# Lecture Notes: Redesigning a Nanobody Interface, One Edit at a Time

## The two sequences

The target is 4a-hydroxytetrahydrobiopterin dehydratase from a Gammaproteobacteria bacterium, possibly one domain of it: MTALADRDIEPLSKASKSPSTEEIKELLNEIPSWKVNYSIDGKYYYLERKFKCSAYPAVISFHNQVAELAETVQHHPEMITEYHYLTVKWWSHSVGGLHVNDFIMAAKCDQIHNTV

The binder is a nanobody of 125 residues, numbered sequentially along the chain rather than by an antibody scheme: DVQLVESGGGLVNPGGSLRLSCAASGRTSSILAVGWFRQAPGKEREFVVAIPVVPNSADAVSLEGRFTISRDNAKNTVYLQINSLRPEDTAVYYCASLSDLNGRPPTSPEAWDYWGQGTLVTVSS

Here is the predicted structure of the unmutated complex.
């Protein structure tokens, strides 16, 4: 059994599809601090979590670790840094919303945050 | 199957407010999101706003300053609050539901699986 955070992201192809409603609910159970939101412009669904950090240097350190992971796997989030918070958003252009990879990356973000 | 029923439409003066309701029944556990579209006379159906209805989503979202979409999952109902109504808001308002993420833009009517019959909103001029 492989925890979601330990999975490698899946290769994308023209056959890649978003998870079903049932699959999304199961994946969300593994990342309970994340929310599913619909973008304000109505164009896509995304996963979002606002992480609290102890101080601004911790926010930046966490941001940089997420950014390094994202570049390594070539899947990139939107991030917003604030004085005590990092907000992270995951979604996939190829499917216009959510792919299982977004849930994998969300779980990896949780794992990184738990170590800092 | 999912059945959707809109309500709350009617005649209203400019500057007024209305709250539309979209009550879902049937296999409601299969629904990812509910959205609102509208169709003015002689126009195509246009996207207004949508909200995810899975447990890990926001209870309400405000869009464009005048529209607020909200959900009550316990009642299987989604609401559209329209404030500062204008004659150009006159249209039949439809709710729709989405059961998977099929790669189509959510603003496209073709992305949505089930539709209500619509509720008429008339803003006097």
């Amino acid at each position: 059994m492989t925890a979601l955070a330990d999975r490698d992201i899946e290769p994308l192809s023209k056959a890649s599809k978003s998870p079903s409603t049932e699959e999304i609910k199961e994946l969300l159970n593994e990342i309970p601090s994340w929310k599913v939101n619909y973008s304000i412009d109505g164009k896509y669904y995304y996963l979002e979590r606002k992480f609290k950090c102890s101080a601004y240097p911790a926010v930046i350190s966490f941001h940089n670790q997420v950014a390094e992971l994202a570049e390594t796997v070539q899947h990139h989030p939107e991030m917003i840094t604030e004085y005590h918070y990092l907000t992270v958003k995951w979604w996939s252009h190829s499917v216009g919303g959510l792919h299982v990879n977004d849930f994998i990356m969300a779980a990896k973000c949780d794992q990184i945050h738990n170590t800092v | 199957d999912v059945q959707l029923v809109e309500s709350g439409g009617g005649l209203v003066n400019p500057g007024g407010s209305l709250r539309l309701s979209c009550a879902a029944s049937g296999r409601t556990s299969s629904i990812l999101a509910v959205g609102w579209f509208r169709q003015a006379p002689g126009k195509e159906r246009e996207f207004v706003v949508a909200i995810p209805v899975v447990p890990n989503s926001a209870d309400a979202v405000s869009l464009e300053g005048r529209f607020t979409i909200s959900r009550d999952n316990a009642k299987n109902t989604v609401y559209l609050q329209i404030n500062s109504l204008r004659p150009e808001d006159t249209a039949v308002y439809y709710c729709a539901s989405l059961s998977d993420l099929n790669g189509r833009p959510p603003t496209s009517p073709e992305a949505w699986d089930y539709w209500g019959q619509g509720t008429l909103v008339t803003v006097s001029s």

Every structure and every verdict on binding in these notes was computed; nothing was measured in a laboratory.

## The site

The nanobody sat against three kinds of target surface: a helix carrying T21, I24, K25 and L28; strands carrying K35, V36, N37, Y38 and Y45; and nearby loops, including S18, S20, W34, G42, K43 and the target's L98. The patch was mostly greasy and aromatic, with lysines around it and exposed backbone along the strands.

All three CDRs took part. In CDR1, L32 lay against T21 and I24. In CDR2, P52 covered V36, N37 and Y38, while N56 bonded to the backbone of W34 and V36. In CDR3, L101 met S18, Y45 and the target's L98, and P106 met Y38 and K43.

In each round below, an edit was made to the best design so far and compared with it.

## Round 1: S57G

S57, in CDR2, only grazed the target's V36. The edit removed its small polar side chain. The result was a poorer predicted binder, so the starting design stayed the best so far. The model gave no reliable placement for G57, and the loss of so light a contact does not explain the drop.

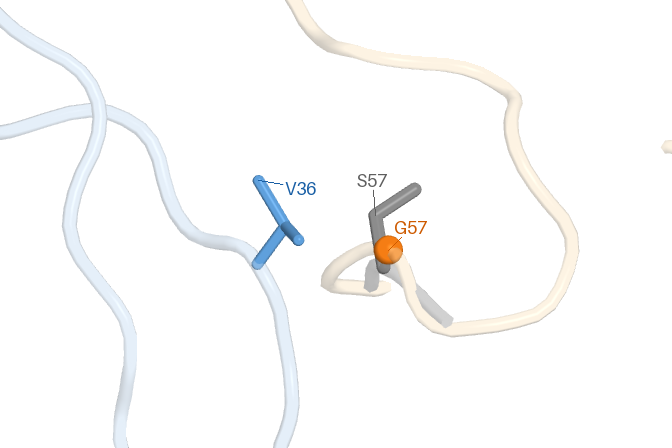
Close-up of S57G, with the old side chain in gray, the new one in orange and the target's V36 in blue. Each close-up shows one of several predicted models, with close polar atoms joined by dashes; some don't hold up in repeat predictions, and the text doesn't count them.

## Round 2: P106I

P106, in CDR3, rested on the target's Y38 and K43. The edit put a branched, greasy side chain in its place. It was predicted to boost binding by a large margin and became the best design so far. I106 touched Y38, G42 and Y45, and its backbone hydrogen-bonded with that of G42. Elsewhere, the backbone of A50 gained a bond to Y38 and D100 gained one to T21, though a few CDR1 and CDR2 contacts were lost. A likely reason is that a greasy side chain suited the two tyrosines.

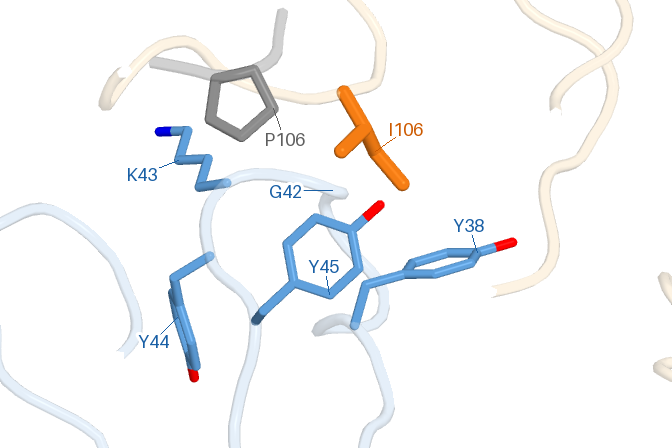
Close-up of P106I, with the target's Y38, G42, K43, Y44 and Y45.

## Round 3: N102G

N102, in CDR3, had no steady contact with the target. The edit stripped away its side chain. The new version ranked far worse, and the best design so far was kept. G102 made no steady contact either, but its neighbors changed: L32 lost Y45 while regaining I24, the backbone of A50 lost its bond to Y38, and D100 lost S20. Glycine is the most flexible residue, so it may have loosened the loop.

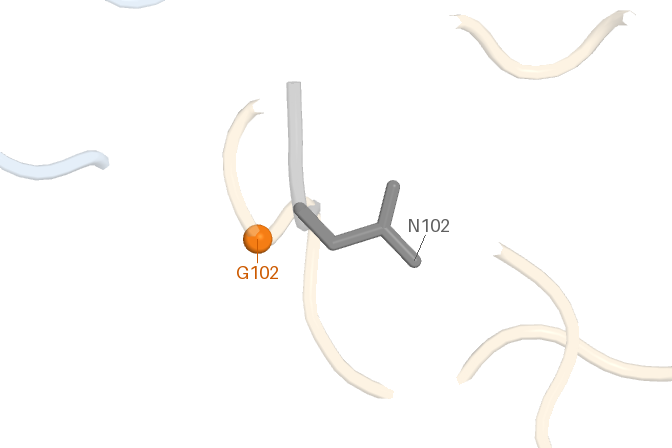
Close-up of N102G; no target residue is close enough to be drawn.

## Round 4: N56V

N56, in CDR2, was busy. It touched L28, its side chain hydrogen-bonded to the backbone of I31, P32 and W34, and its own backbone paired with that of V36. The edit swapped its amide for a greasy group. This was expected to reduce affinity greatly, and the edit was dropped. No trustworthy pose came back for V56. Valine's side chain cannot form hydrogen bonds, which probably contributed.

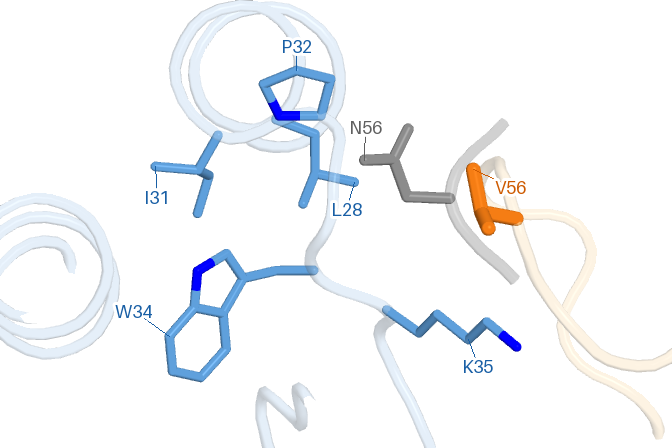
Close-up of N56V, with the target's L28, I31, P32, W34 and K35.

## Round 5: N56L

The same asparagine, with the same contacts, was next changed to leucine, which is closer to it in size. The edit was predicted to impair binding, again by a large margin, and was not kept. As with valine, the model could not place the new residue with confidence. Matching the size did not help, which fits the idea that the polar group mattered here.

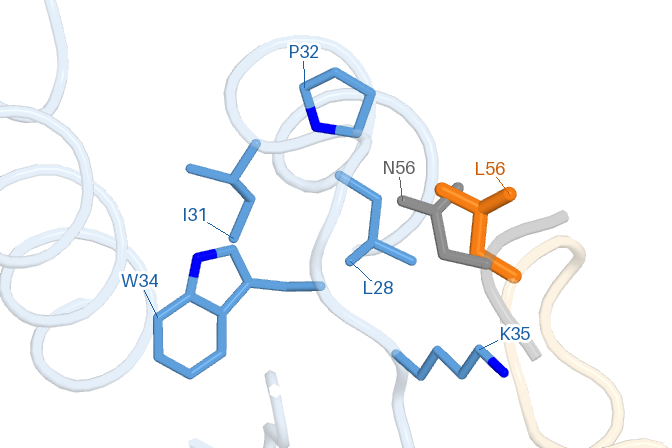
Close-up of N56L, with the target's L28, I31, P32, W34 and K35.

## Round 6: I51V

I51, in CDR2, made only slight contact with Y38. The edit shortened its side chain by one carbon. Even so, it made a much poorer predicted binder, and the best design so far did not change. V51 touched Y38 just as lightly, while L32 lost Y45, A50 lost its packing on Y38 and D100 lost S20. The direct contact cannot account for this; the smaller side chain may have supported the loop less well.

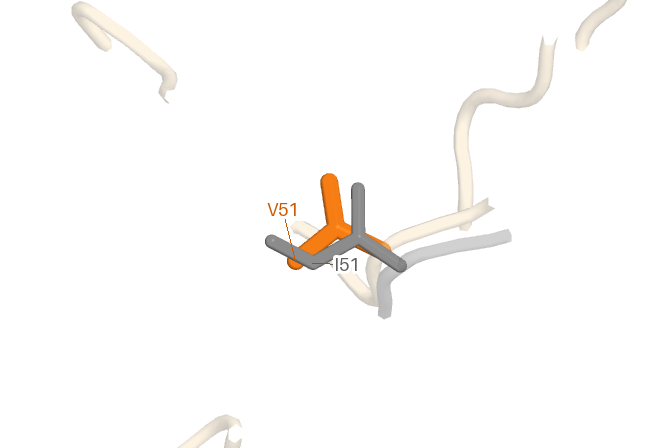
Close-up of I51V; no target residue is close enough to be drawn.

## Round 7: D100G

D100, in CDR3, lay against S20, and its side chain hydrogen-bonded to both the side chain and the backbone of T21. The edit removed that side chain. Binding was predicted to diminish sharply, and D100 was retained. G100 had no dependable pose. Glycine has no side chain with which to replace those bonds, which is the probable cause.

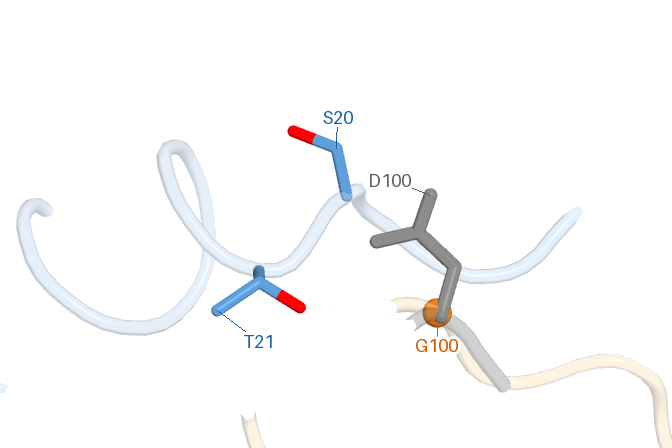
Close-up of D100G, with the target's S20 and T21.

## Round 8: P105L

P105, in CDR3, packed against K43. The edit exchanged a rigid ring for a longer, more flexible side chain. The variant ranked far worse and was set aside. L105 still packed against K43, and A33 picked up Y38, but the backbone of A50 lost its bond to Y38. Since the direct contact survived, the loss of proline's rigidity is a plausible reason.

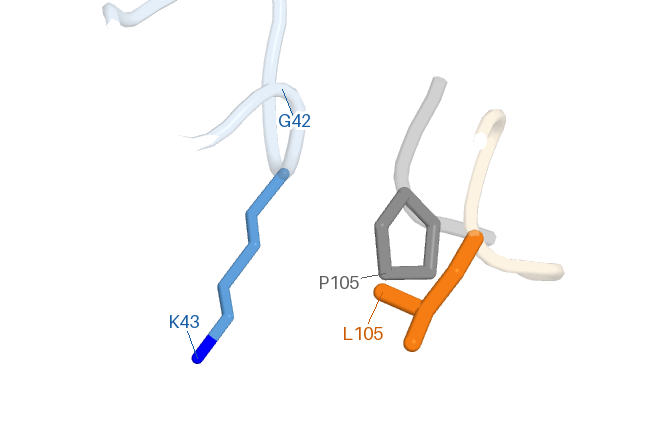
Close-up of P105L, with the target's G42 and K43.

## Round 9: P52V

P52, in CDR2, packed against V36, Y38 and Y45. The edit kept the position greasy but replaced the ring with a branched side chain. The outcome was a better predicted binder, which became the best design so far. V52 packed on V36, N37 and Y45, while N56 lost its packing on L28. Valine's greasy side chain suits V36 and Y45, but proline's did too, so the contacts do not fully explain the gain.

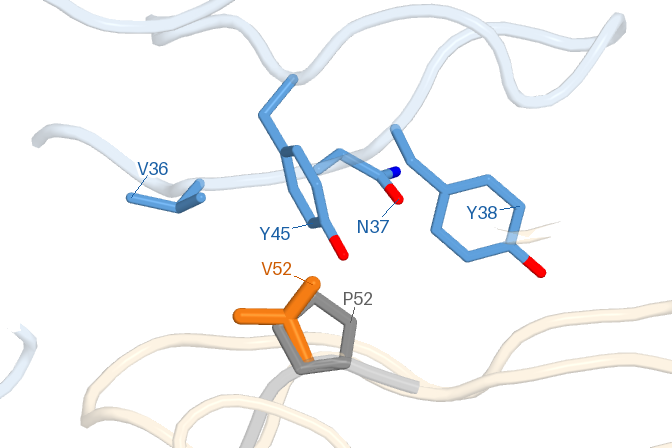
Close-up of P52V, with the target's V36, N37, Y38 and Y45.

## Round 10: T107E

T107, in CDR3, skimmed D41 and G42. The edit introduced a negative charge near K43. Predicted binding was essentially unchanged, and T107 stayed. E107 did form a salt bridge with K43, and N56 packed on L28 again. Charged groups must give up some water to pair, which may have cancelled the benefit.

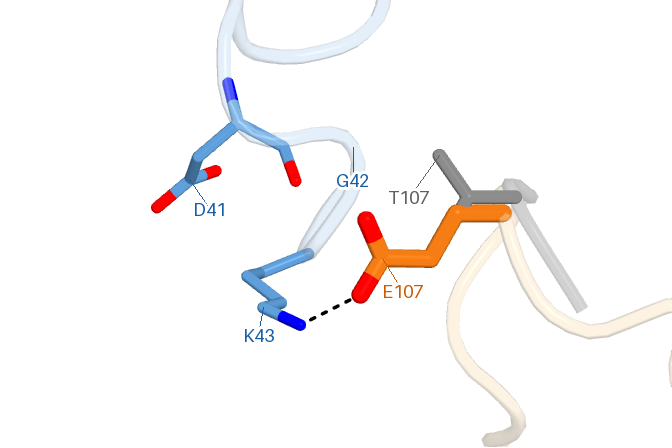
Close-up of T107E, with the target's D41, G42 and K43.

## Round 11: S57G

This edit returned to S57, which still only brushed V36, but now in a design carrying I106 and V52. This time it ranked about level with the best design so far, which was kept. G57 brushed V36 as the serine had; N56 regained L28, and the binder's L101 lost the target's L98. With so little contact at stake, a neutral result is unsurprising, though the contacts do not show why the first attempt fared worse.

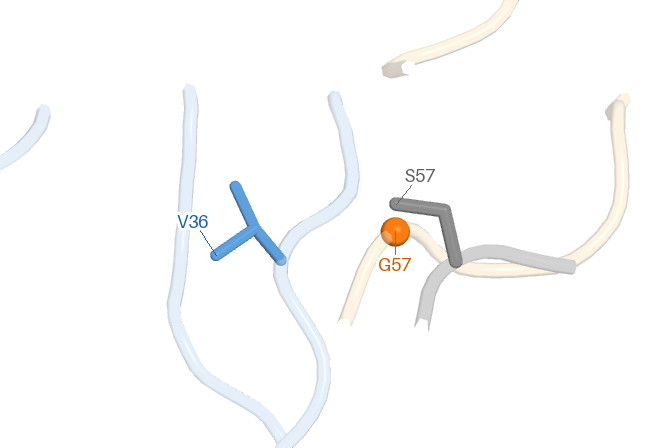
Close-up of S57G in the later design, with the target's V36.

## Round 12: A33S

A33, in CDR1, made faint contact with Y45. The edit added a hydroxyl group to a side chain of almost the same size. It was expected to enhance affinity, and the design with S33 became the best so far. S33 hydrogen-bonded to Y45, a bond alanine's side chain cannot make, and that is the likely source of the gain.

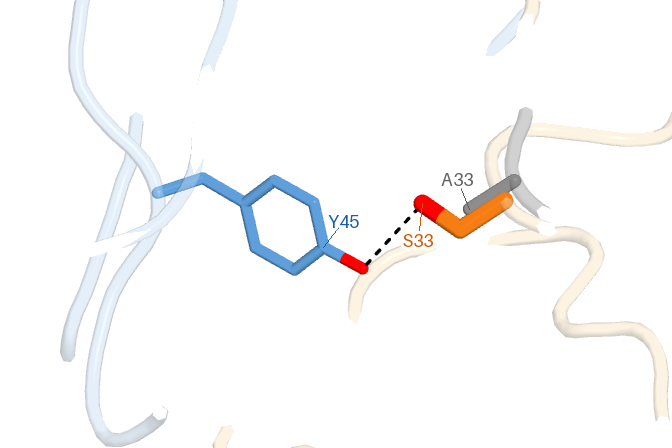
Close-up of A33S, with the target's Y45.

## Round 13: S57A

S57 now lightly touched K35 and V36. The edit removed only its hydroxyl group. The change left predicted binding about where it was, and serine was kept. A57 touched the same two residues just as lightly, suggesting that the hydroxyl contributed little.

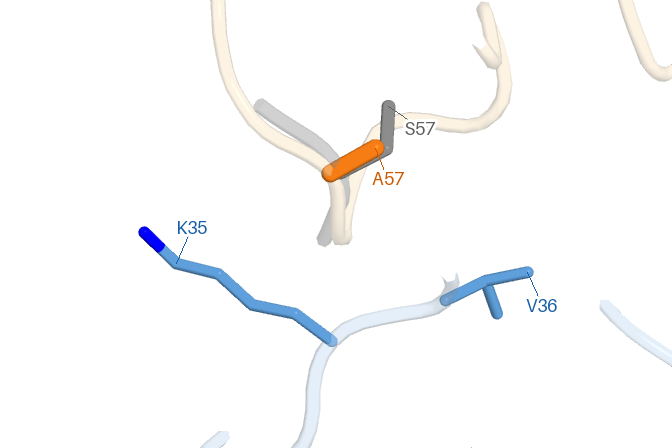
Close-up of S57A, with the target's K35 and V36.

## Round 14: S57R

At the same position, this edit installed a long, positively charged side chain. It was predicted to impair binding severely and was rejected. R57 made only light contact with W34 and K35, and the whole pose shifted: V54 exchanged K25 for L28, V52 lost N37, and the backbone of A50 lost its bond to Y38, while D59 and V61 gained contacts with K35 and Y38. Arginine's bulk, and its positive charge near K35, may both have been unwelcome.

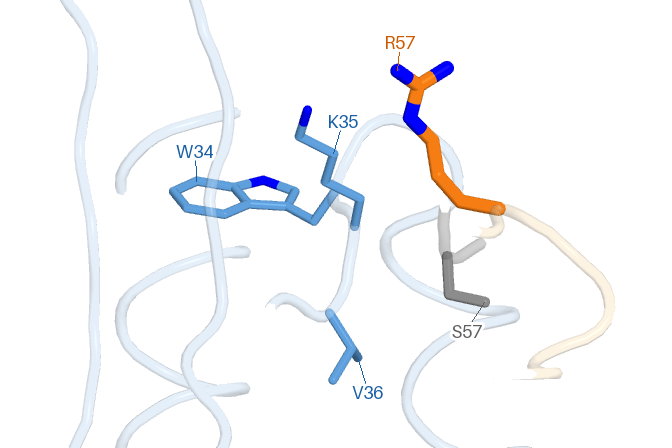
Close-up of S57R, with the target's W34, K35 and V36.

## Round 15: L32V

L32, in CDR1, packed against T21 and Y45. The edit trimmed this greasy side chain. The result was a far poorer predicted binder, and leucine stayed. V32 scarcely met T21 and lost Y45. The backbone of S30 gained a bond to T21, but N56 lost its backbone pairing with V36, and D100 lost S20 and its bond to the backbone of T21. Valine was probably too short to fill leucine's place.

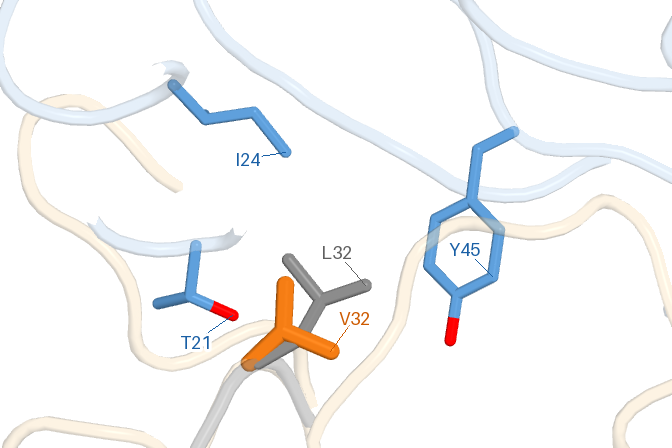
Close-up of L32V, with the target's T21, I24 and Y45.

## Round 16: I31L

I31, next door in CDR1, merely grazed T21. The edit rearranged the same number of carbons. It made no real difference to predicted binding, and isoleucine was kept. L31 grazed T21 in the same way, as might be expected from two greasy residues of equal size.

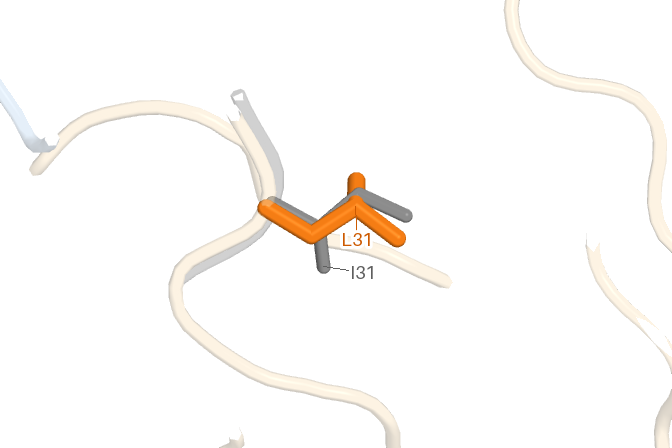
Close-up of I31L; no target residue is close enough to be drawn.

## Round 17: I106V

I106 packed on Y38, G42 and Y45 and shared a backbone bond with G42. The edit made the side chain one carbon shorter. The variant ranked about equal to the best design so far, so I106 remained. V106 kept every one of those contacts, which suggests that either branched, greasy side chain could serve here.

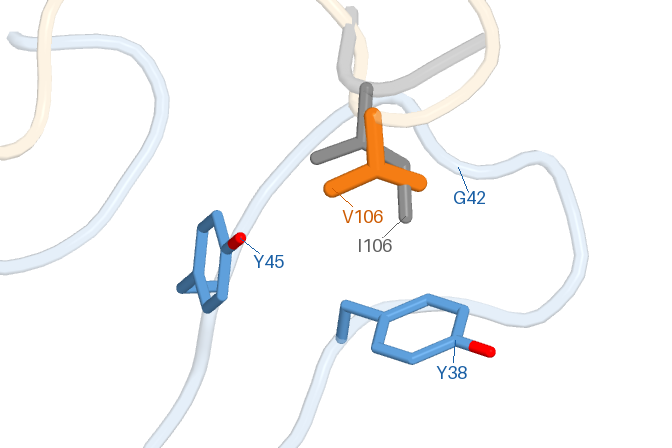
Close-up of I106V, with the target's Y38, G42 and Y45.

## The final design

The best design overall carried P106I, P52V and A33S, and was a far better predicted binder than the starting nanobody: DVQLVESGGGLVNPGGSLRLSCAASGRTSSILSVGWFRQAPGKEREFVVAIVVVPNSADAVSLEGRFTISRDNAKNTVYLQINSLRPEDTAVYYCASLSDLNGRPITSPEAWDYWGQGTLVTVSS

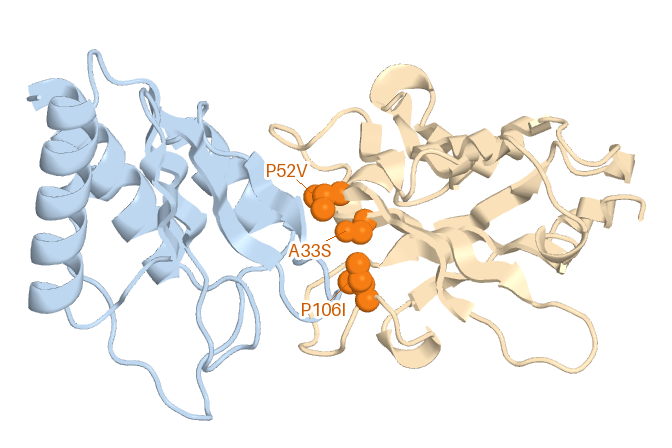
The whole final complex, with the target in pale blue, the binder in pale orange and the side chains that differ from the start as orange spheres.

## What this target wants from a binder

The predictions favor a greasy CDR3 residue at 106, where isoleucine and valine did equally well against Y38 and Y45 and both outdid proline, directly or by inference. At 52, valine was preferred to proline beside V36 and Y45, though the reason is less clear. At 33, a small side chain able to hydrogen-bond to Y45 is favored over alanine.

Some positions are best left alone. L32 appears to need its full length against T21 and Y45. D100 appears to need its hydrogen-bonding side chain near T21, although only glycine was tried in its place. N56 should stay polar: valine and leucine both failed badly in the predictions, even though its side-chain bonds to the target's backbone were not among the contacts of the final model. A50, L98 and L101 also touch the tyrosines, but they were never edited, so their importance is untested.

Residues with little contact can still matter. The predictions warn against valine at 51, glycine at 102 and leucine at 105, perhaps because these residues help shape their loops. Position 57 tolerates small side chains in the later designs, but not arginine beside K35. Finally, a new contact is no guarantee of a gain: the salt bridge from E107 to K43 brought no predicted benefit.